# Substitutions in a nanobody against a CopY family regulator

The target is a CopY family transcriptional regulator from Actinomycetes.

Target sequence: MRRLGELEAEIMDRLWRWKRPATVREIVDDINKERPLAYTTVMTVANILYNKGWLLREKQGRAWAYSPVRTREQYAAALMEDALGASEDHPAAFAHFVEQMSPEEVSALRQALRKAGLKDHF

Starting nanobody, numbered sequentially along its chain: QGQLVESGGGLVQPGGSLRLSCADAGDSISNSLVAWYRQAPGKERELVARIFEDGTLYYADFVKGRFTISRDNAKSTLYLQMNSLKPEDTAMYYCARYDLRRGYGGVTTYWGQGTRVTVSA

The two are predicted to dock like this:
């Protein structure tokens, strides 16, 4: 999966914030605070996310409760990997990406590389 | 190996305690999405407790307050401390971990062989 659709993103955003299993009813009720959506529409998309491996589910009585298996950060990393796959010149793509980073983002990237056990000289 | 091996099950009286362990020689438990499940005869396998990648804990409603899930990253071992056991807790208990593929593309669930817990009425 490359980019989440609008409703997929609304579902995942709530599950990432809540960090607990949630039923379709709970998700629908929260989305409906902002815009109307049918229960069956949300249920269908939650099941699609489940089949794509973005959600786990467990029975809670007669209903399914969903929880994420991928963090928001893992989703961002997957998008970055897909975007890099469009490049014919990875060093150039990385150079452009880093050039646009804030100092805080560059510092975070350096720390991430050190933590991954990569070379210390950057 | 990278195989999950549960231990610590057994026969116990109601109100008793057991500590389940799940070990993995492949260090696949550290900082991963991991869980304990159980399956009683004739029932679906059900989530008991989970540790999310960020350390957040979840407990199913039926076991909250009696069981404690924990993880020792240094030993790559997952634990389930089970107190105040009831006959309804009788089941095969499984540990699980989830392997999230690079770039995504699916989730593979790895199960242990299970350890039996029997709480005699």
């Amino acid at each position: 999966m490359r980019r989440l659709g609008e409703l997929e993103a609304e579902i995942m955003d709530r599950l990432w914030r809540w960090k607990r299993p949630a039923t379709v009813r709970e998700i629908v009720d929260d989305i409906n605070k902002e815009r109307p959506l049918a229960y069956t529409t949300v249920m269908t998309v939650a099941n699609i996310l489940y089949n794509k491996g973005w959600l786990l589910r467990e029975k809670q009585g007669r209903a399914w409760a969903y929880s994420p298996v991928r963090t928001r950060e893992q989703y961002a990393a997957a998008l970055m990997e897909d975007a890099l796959g469009a490049s014919e010149d990875h060093p150039a793509a990385f150079a452009h990406f880093v050039e646009q980073m804030s100092p805080e983002e560059v510092s975070a990237l350096r720390q991430a590389l050190r933590k991954a056990g990569l070379k210390d000289h950057f | 190996q990278g195989q999950l091996v549960e231990s610590g099950g057994g026969l116990v009286q109601p109100g008793g305690s057991l500590r389940l362990s799940c070990a993995d020689a492949g260090d696949s438990i550290s900082n991963s999405l991991v869980a304990w499940y159980r399956q009683a005869p004739g029932k679906e396998r059900e989530l008991v407790a989970r540790i999310f990648e960020d350390g957040t804990l979840y407990y199913a409603d039926f076991v909250k307050g009696r069981f404690t899930i924990s993880r020792d990253n240094a030993k790559s071992t997952l634990y389930l401390q089970m107190n105040s056991l009831k006959p309804e807790d009788t089941a095969m208990y499984y540990c699980a971990r989830y392997d999230l593929r690079r770039g995504y593309g699916g989730v593979t669930t790895y199960w242990g062989q299970g350890t039996r817990v029997t709480v005699s009425a």

All structures and effects here are computed rather than measured, with each effect coming from a comparison of predicted interfaces.

## R to Q at position 101, V to S at position 107

The starting nanobody is the first parent. In its CDR3, the R101 backbone hydrogen-bonds to target R70, and V107 rests against target G53 and V69.

Replacing both is predicted to impair binding. The mutant cannot be placed reliably on the target, but the small, polar serine may give up useful hydrophobic packing.

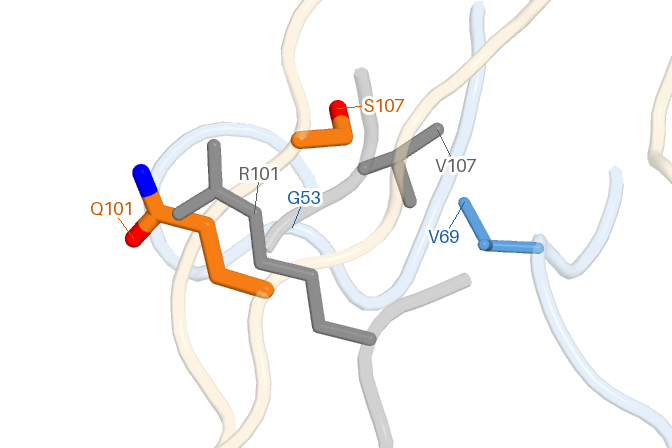
The Q101 and S107 substitutions near target G53 and V69, with old side chains gray, new ones orange and target residues blue. Dashes in these pictures mark polar contacts in a single prediction; the text follows the consensus of the predictions, so the two can differ.

## Y to L at position 104, G to Y at position 106

The parent's Y104 lies against target M1, W54 and R70, while its G106 backbone hydrogen-bonds to that same arginine.

This pair is predicted to impair binding, and the new contacts are uncertain. Tyrosine may be too large for a place where glycine brings the backbone close to the target.

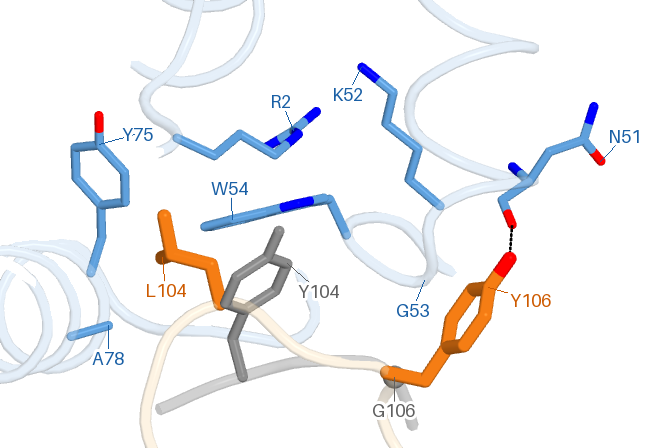
The L104 and Y106 substitutions, with target K52, G53 and W54.

## R to H at position 102, Y to V at position 104

Binder R102 forms a salt bridge with target E81, and binder Y104 touches target M1, W54 and R70.

Predicted binding is essentially unchanged, so the parent stays. H102 only grazes E81 and V104 has no lasting contact, but binder Y37 and T56 gain packing against target E58 and K19, respectively, which may compensate.

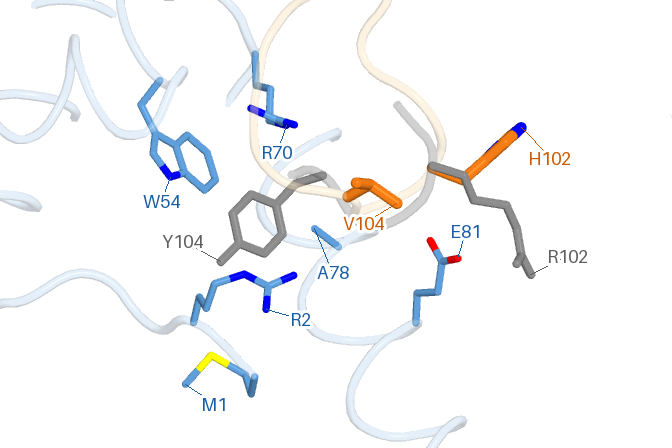
The H102 and V104 substitutions, with target M1, W54, R70 and E81.

## G to W at position 106

Here the largest side chain replaces the binder glycine whose backbone bonds to target R70.

The substitution is predicted to impair binding on its own. No dependable pose emerges, but the loop probably needs glycine's small size or its freedom to adopt unusual backbone angles.

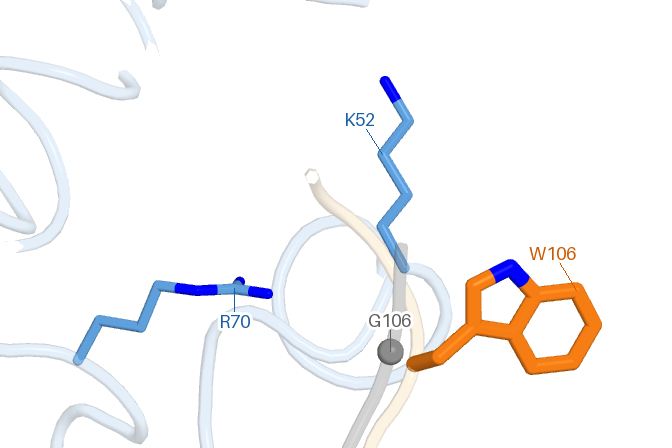
The W106 substitution, with target K52 and R70.

## R to F at position 50, Y to F at position 58

In CDR2, R50 makes a salt bridge with target E58 and a hydrogen bond to target S67. Binder Y58 leans on target P21 and hydrogen-bonds to target Q60.

The two phenylalanines are predicted to impair binding severely, leaving no trustworthy pose. Neither can make the old polar bonds, a likely cause, though their effects cannot be separated.

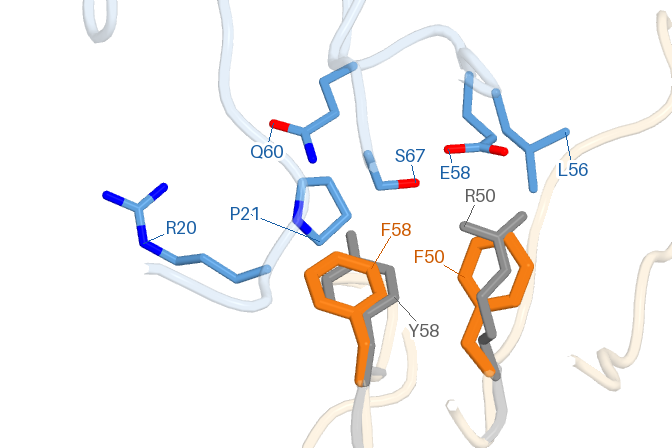
The F50 and F58 substitutions laid onto the parent's pose, with target P21, E58, Q60 and S67.

## F to L at position 52, Y to P at position 104

Binder F52 only brushes target K19, S67 and P68, whereas binder Y104 sits against target M1, W54 and R70.

Together, the substitutions are predicted to impair binding. The geometry is unresolved. Since valine at 104 is tolerated in an earlier mutant, proline's rigid backbone or the loss of the F52 ring may be responsible.

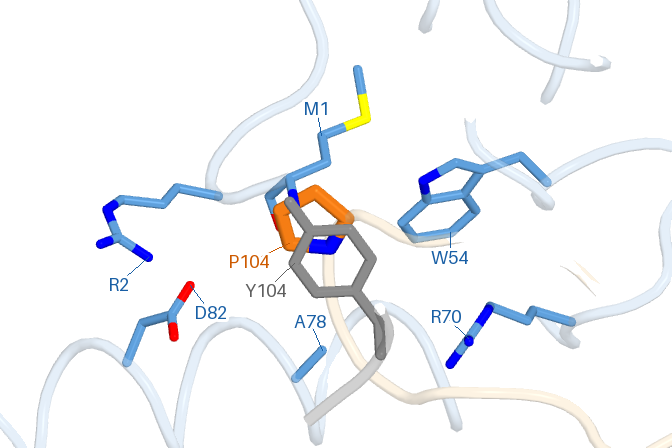
The P104 substitution laid onto the parent's pose, with target M1, W54 and R70.

## F to H at position 52, D to G at position 54, Y to W at position 98

Near the lightly engaged F52, binder D54 forms a salt bridge with target K19. Binder Y98 contacts target L56.

The combination is predicted to impair binding and yields no reliable contacts. A lost charge pair and crowding by tryptophan are both plausible causes.

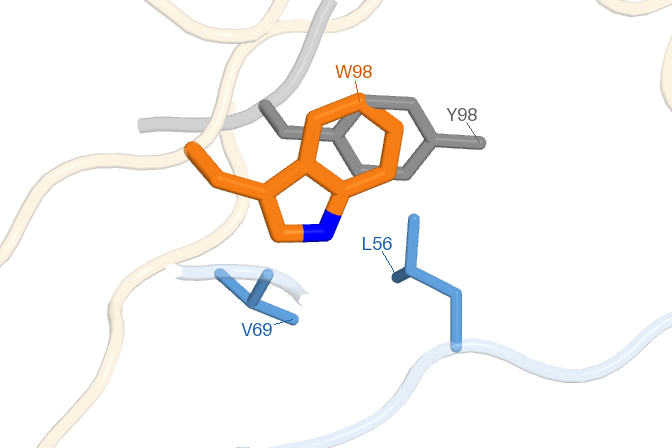
The W98 substitution, with target L56 and V69.

## R to N at position 50, D to G at position 54, G to R at position 103

The parent's R50 and D54 pair with target E58 and K19, respectively, and its G103 backbone hydrogen-bonds to target E81.

These changes are predicted to impair binding greatly. The mutant's placement is uncertain, but removing both CDR2 salt bridges probably weakens the charge match with the target.

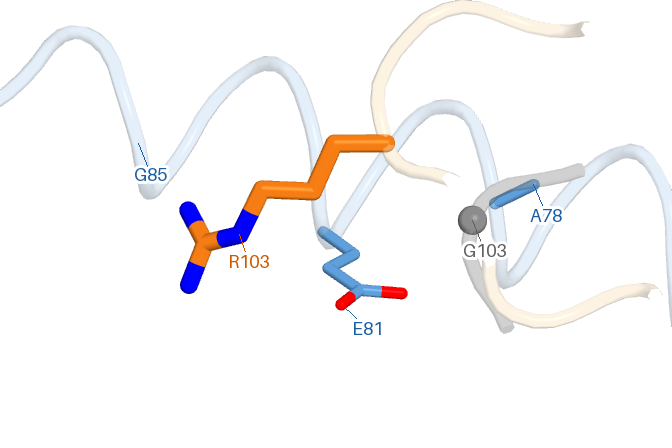
The R103 substitution, with target A78, E81 and G85.

## R to Y at position 50, Y to H at position 104

Binder R50 engages target E58 and S67, while binder Y104 covers target M1, W54 and R70.

The prediction is impaired binding, without a clear pose. Tyrosine can donate a hydrogen bond but has no positive charge, so it is probably a poor partner for the target's glutamate.

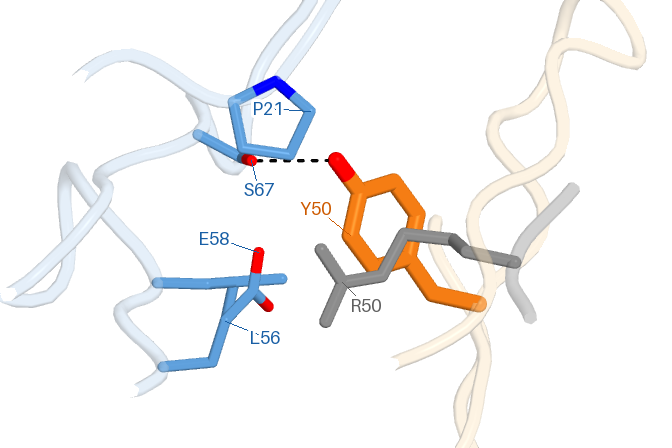
The Y50 substitution, with target P21, L56, E58 and S67.

## D to W at position 54, R to D at position 101

In the parent, D54 pairs with target K19, and R101 reaches target R70 through its backbone.

This double substitution is predicted to impair binding. With no settled structure to inspect, the cost could lie in the lost salt bridge, the added bulk or the charge reversal in CDR3.

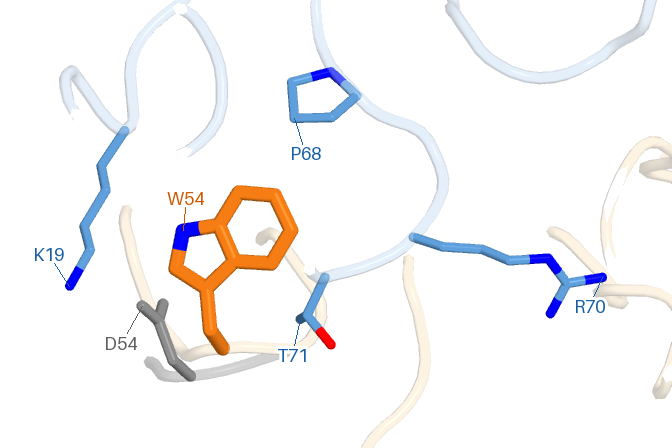
The binder's W54 substitution, with target K19, P68, R70 and T71.

## L to R at position 33, R to L at position 101, G to I at position 106

L33 in CDR1 rests on target V69, and the backbones of binder R101 and G106 both bond to target R70.

A large impairment of binding is predicted, and the new contacts cannot be assigned. A charge beside hydrophobic V69 may be costly, as may a branched side chain in place of glycine.

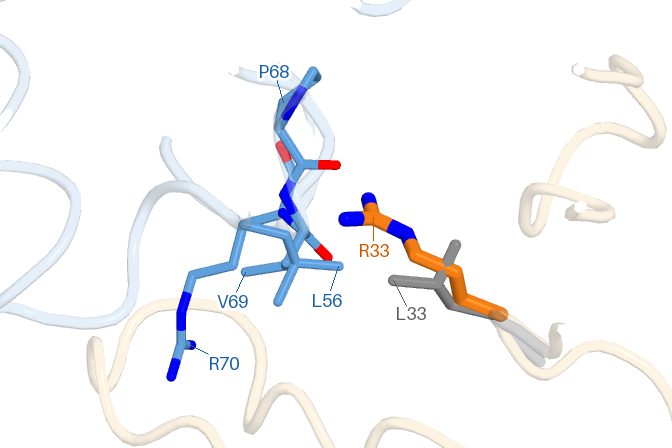
The R33 substitution laid onto the parent's pose, with target L56, P68, V69 and R70.

## Y to I at position 58, G to Y at position 105

Binder Y58 contacts target P21 and Q60, while binder G105 merely skims target R70.

The two changes are predicted to impair binding, and no convincing pose results. Isoleucine cannot keep the hydrogen bond to Q60 and tyrosine may disturb CDR3, but neither can be blamed alone.

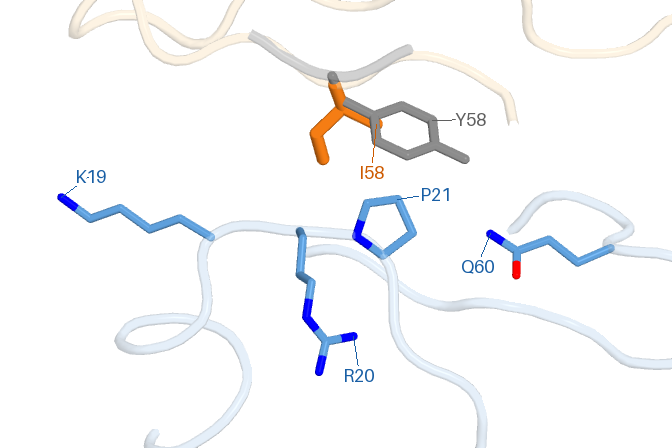
The I58 substitution laid onto the parent's pose, with target K19, R20, P21 and Q60.

## Y to I at position 58, Y to H at position 98, L to G at position 100

The parent's Y58 meets target P21 and Q60, its Y98 touches target L56, and its L100 lies across target V69 and R70.

This set is predicted to improve binding, and the mutant becomes the parent. The nanobody shifts: I58 now rests against target K19, H98 keeps the L56 contact, and the G100 backbone hydrogen-bonds to R70. Binder Y37, L47 and F52 gain packing against target E58, P21 and R70, respectively.

The benefit may come from this broader reseating. Isoleucine at 58 also appears in the preceding mutant, a reminder that a combined result says little about any one substitution.

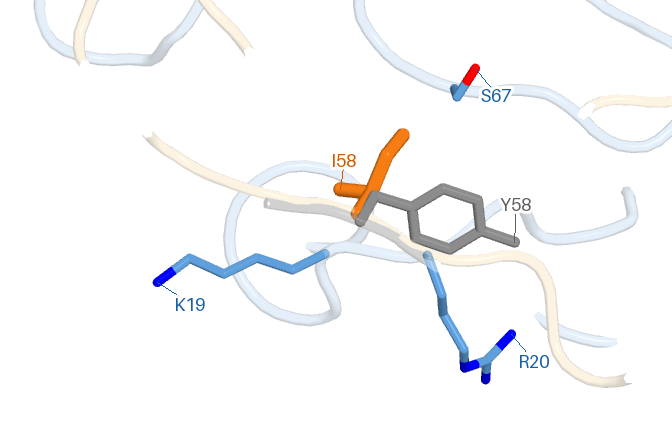
The I58 substitution, with the old binder laid onto the new pose beside target K19, R20 and S67.

## Y to G at position 104

In the new parent's shifted pose, Y104 has no stable contact with the target.

Removing its side chain is predicted to improve binding, and G104 is carried forward. Glycine makes no stable contact either, so contacts do not explain the gain; the loop may simply settle more easily.

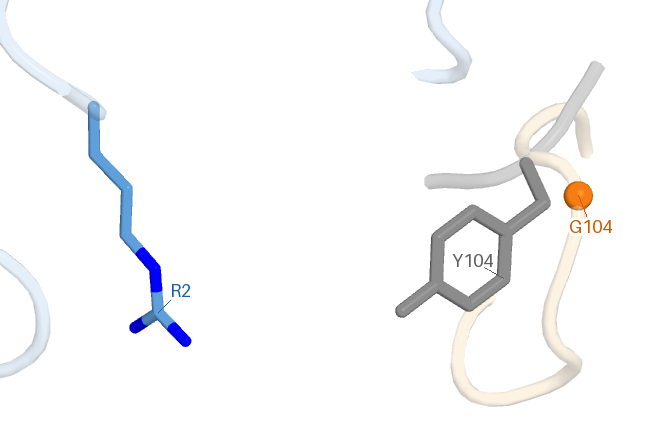
The G104 substitution, with target R2.

## D to N at position 54, I to Q at position 58, Y to Q at position 59

Binder D54 now sits near the like-charged target E73. Binder I58 touches target K19, and binder Y59 shares a backbone-to-backbone hydrogen bond with that lysine.

The substitutions are predicted to impair binding sharply, so the parent stays. Although the pose is uncertain, polar glutamines may disrupt the packing and backbone pairing at K19, outweighing any relief of charge repulsion.

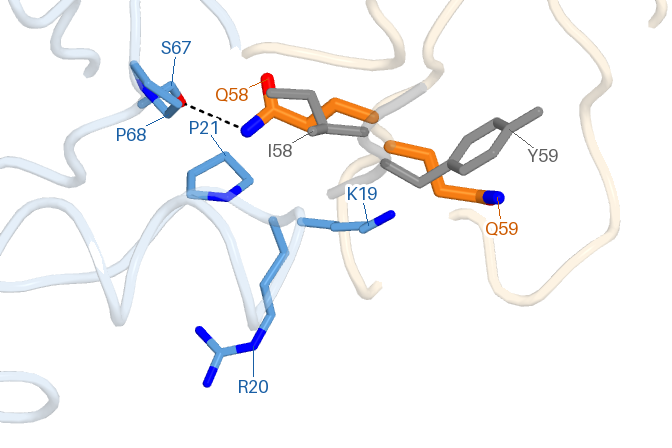
The Q58 and Q59 substitutions, with target K19, R20, P21 and P68.

## L to Q at position 57, G to L at position 100

In this parent, L57 has only a glancing contact with target K19, as does G100 with target R70. Leucine at 100 restores the starting residue.

Binding is predicted to improve, making this mutant the parent. Q57 remains peripheral, but L100 again lies against target V69 and R70, and the binder's R101 backbone regains its bond to R70. Binder V107 loses its contact with V69. The restored leucine packing is the likelier cause, though it is not tested alone.

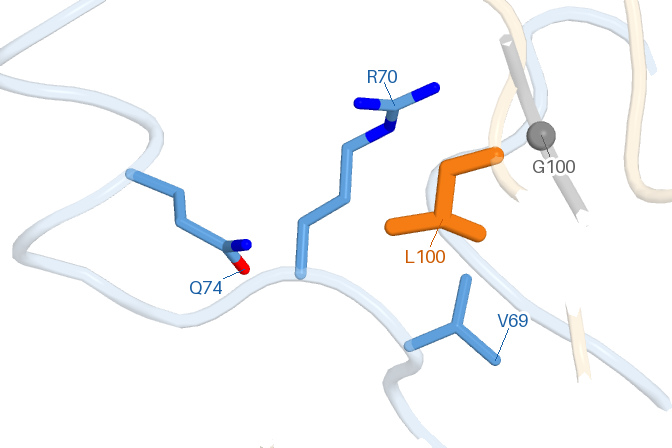
The L100 substitution, with target V69, R70 and Q74.

## E to S at position 53, R to P at position 101, G to Y at position 105

Binder E53 hydrogen-bonds to target Q74. The binder's R101 backbone bonds to target R70, and its G105 backbone to the backbone of target K52.

Predicted binding stays about the same, and the parent is kept. S53 and P101 lose those bonds, and binder V107 leaves target L56. However, Y105 lies against target M1 and K52, bonds to the target R2 backbone and reaches R70 through its own backbone. Binder G104 and G106 add backbone bonds too, so gains and losses may cancel.

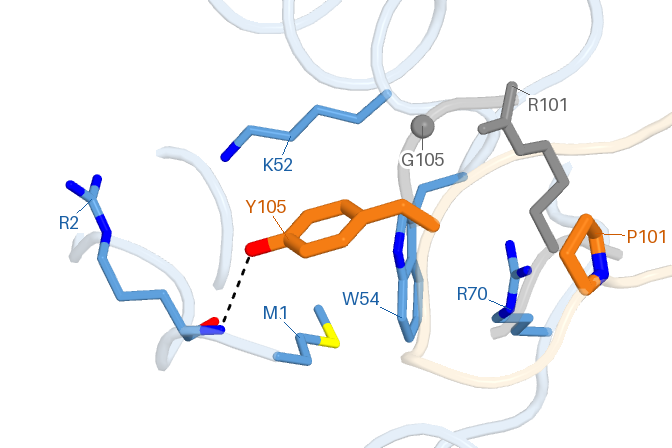
The P101 and Y105 substitutions, with the old binder laid onto the new pose beside target M1, R2, K52, W54 and R70.

## The resulting nanobody

The best design carries L to Q at position 57, Y to I at position 58, Y to H at position 98 and Y to G at position 104. Together they are predicted to improve binding greatly over the start, with a confidently modelled interface.

Final sequence: QGQLVESGGGLVQPGGSLRLSCADAGDSISNSLVAWYRQAPGKERELVARIFEDGTQIYADFVKGRFTISRDNAKSTLYLQMNSLKPEDTAMYYCARHDLRRGGGGVTTYWGQGTRVTVSA

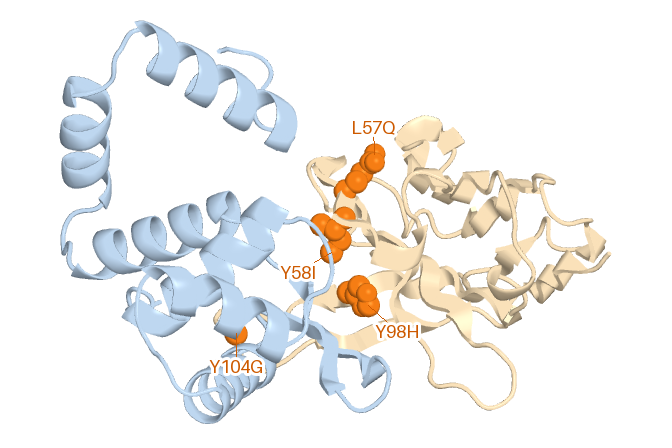
The whole final complex, with the target pale blue, the binder pale orange and side chains that differ from the start as orange spheres.

## What this target wants from a binder

The predictions favor hydrophobic packing around target V69, supplied by binder L33, F52 and L100, with binder H98 and V107 against target L56. At target K19, they favor a nonpolar binder I58 beside the backbone bond from Y59, at least in the shifted pose.

Polar contacts surround this core: binder Y37 bonds to target E58, binder R50 to target S67 and the P68 backbone, and binder E53 to target Q74. Binder D61 and R102 form salt bridges with target R20 and E81, respectively, while the CDR3 backbone bonds to target R70 and K52.

The clearest single-position preferences are for glycine at binder position 104 after the shift, and glycine over tryptophan at 106. The predictions also discourage replacing binder R50 or D54, placing a charge at 33, or putting glutamines at 58 and 59, though these warnings rest on combined substitutions.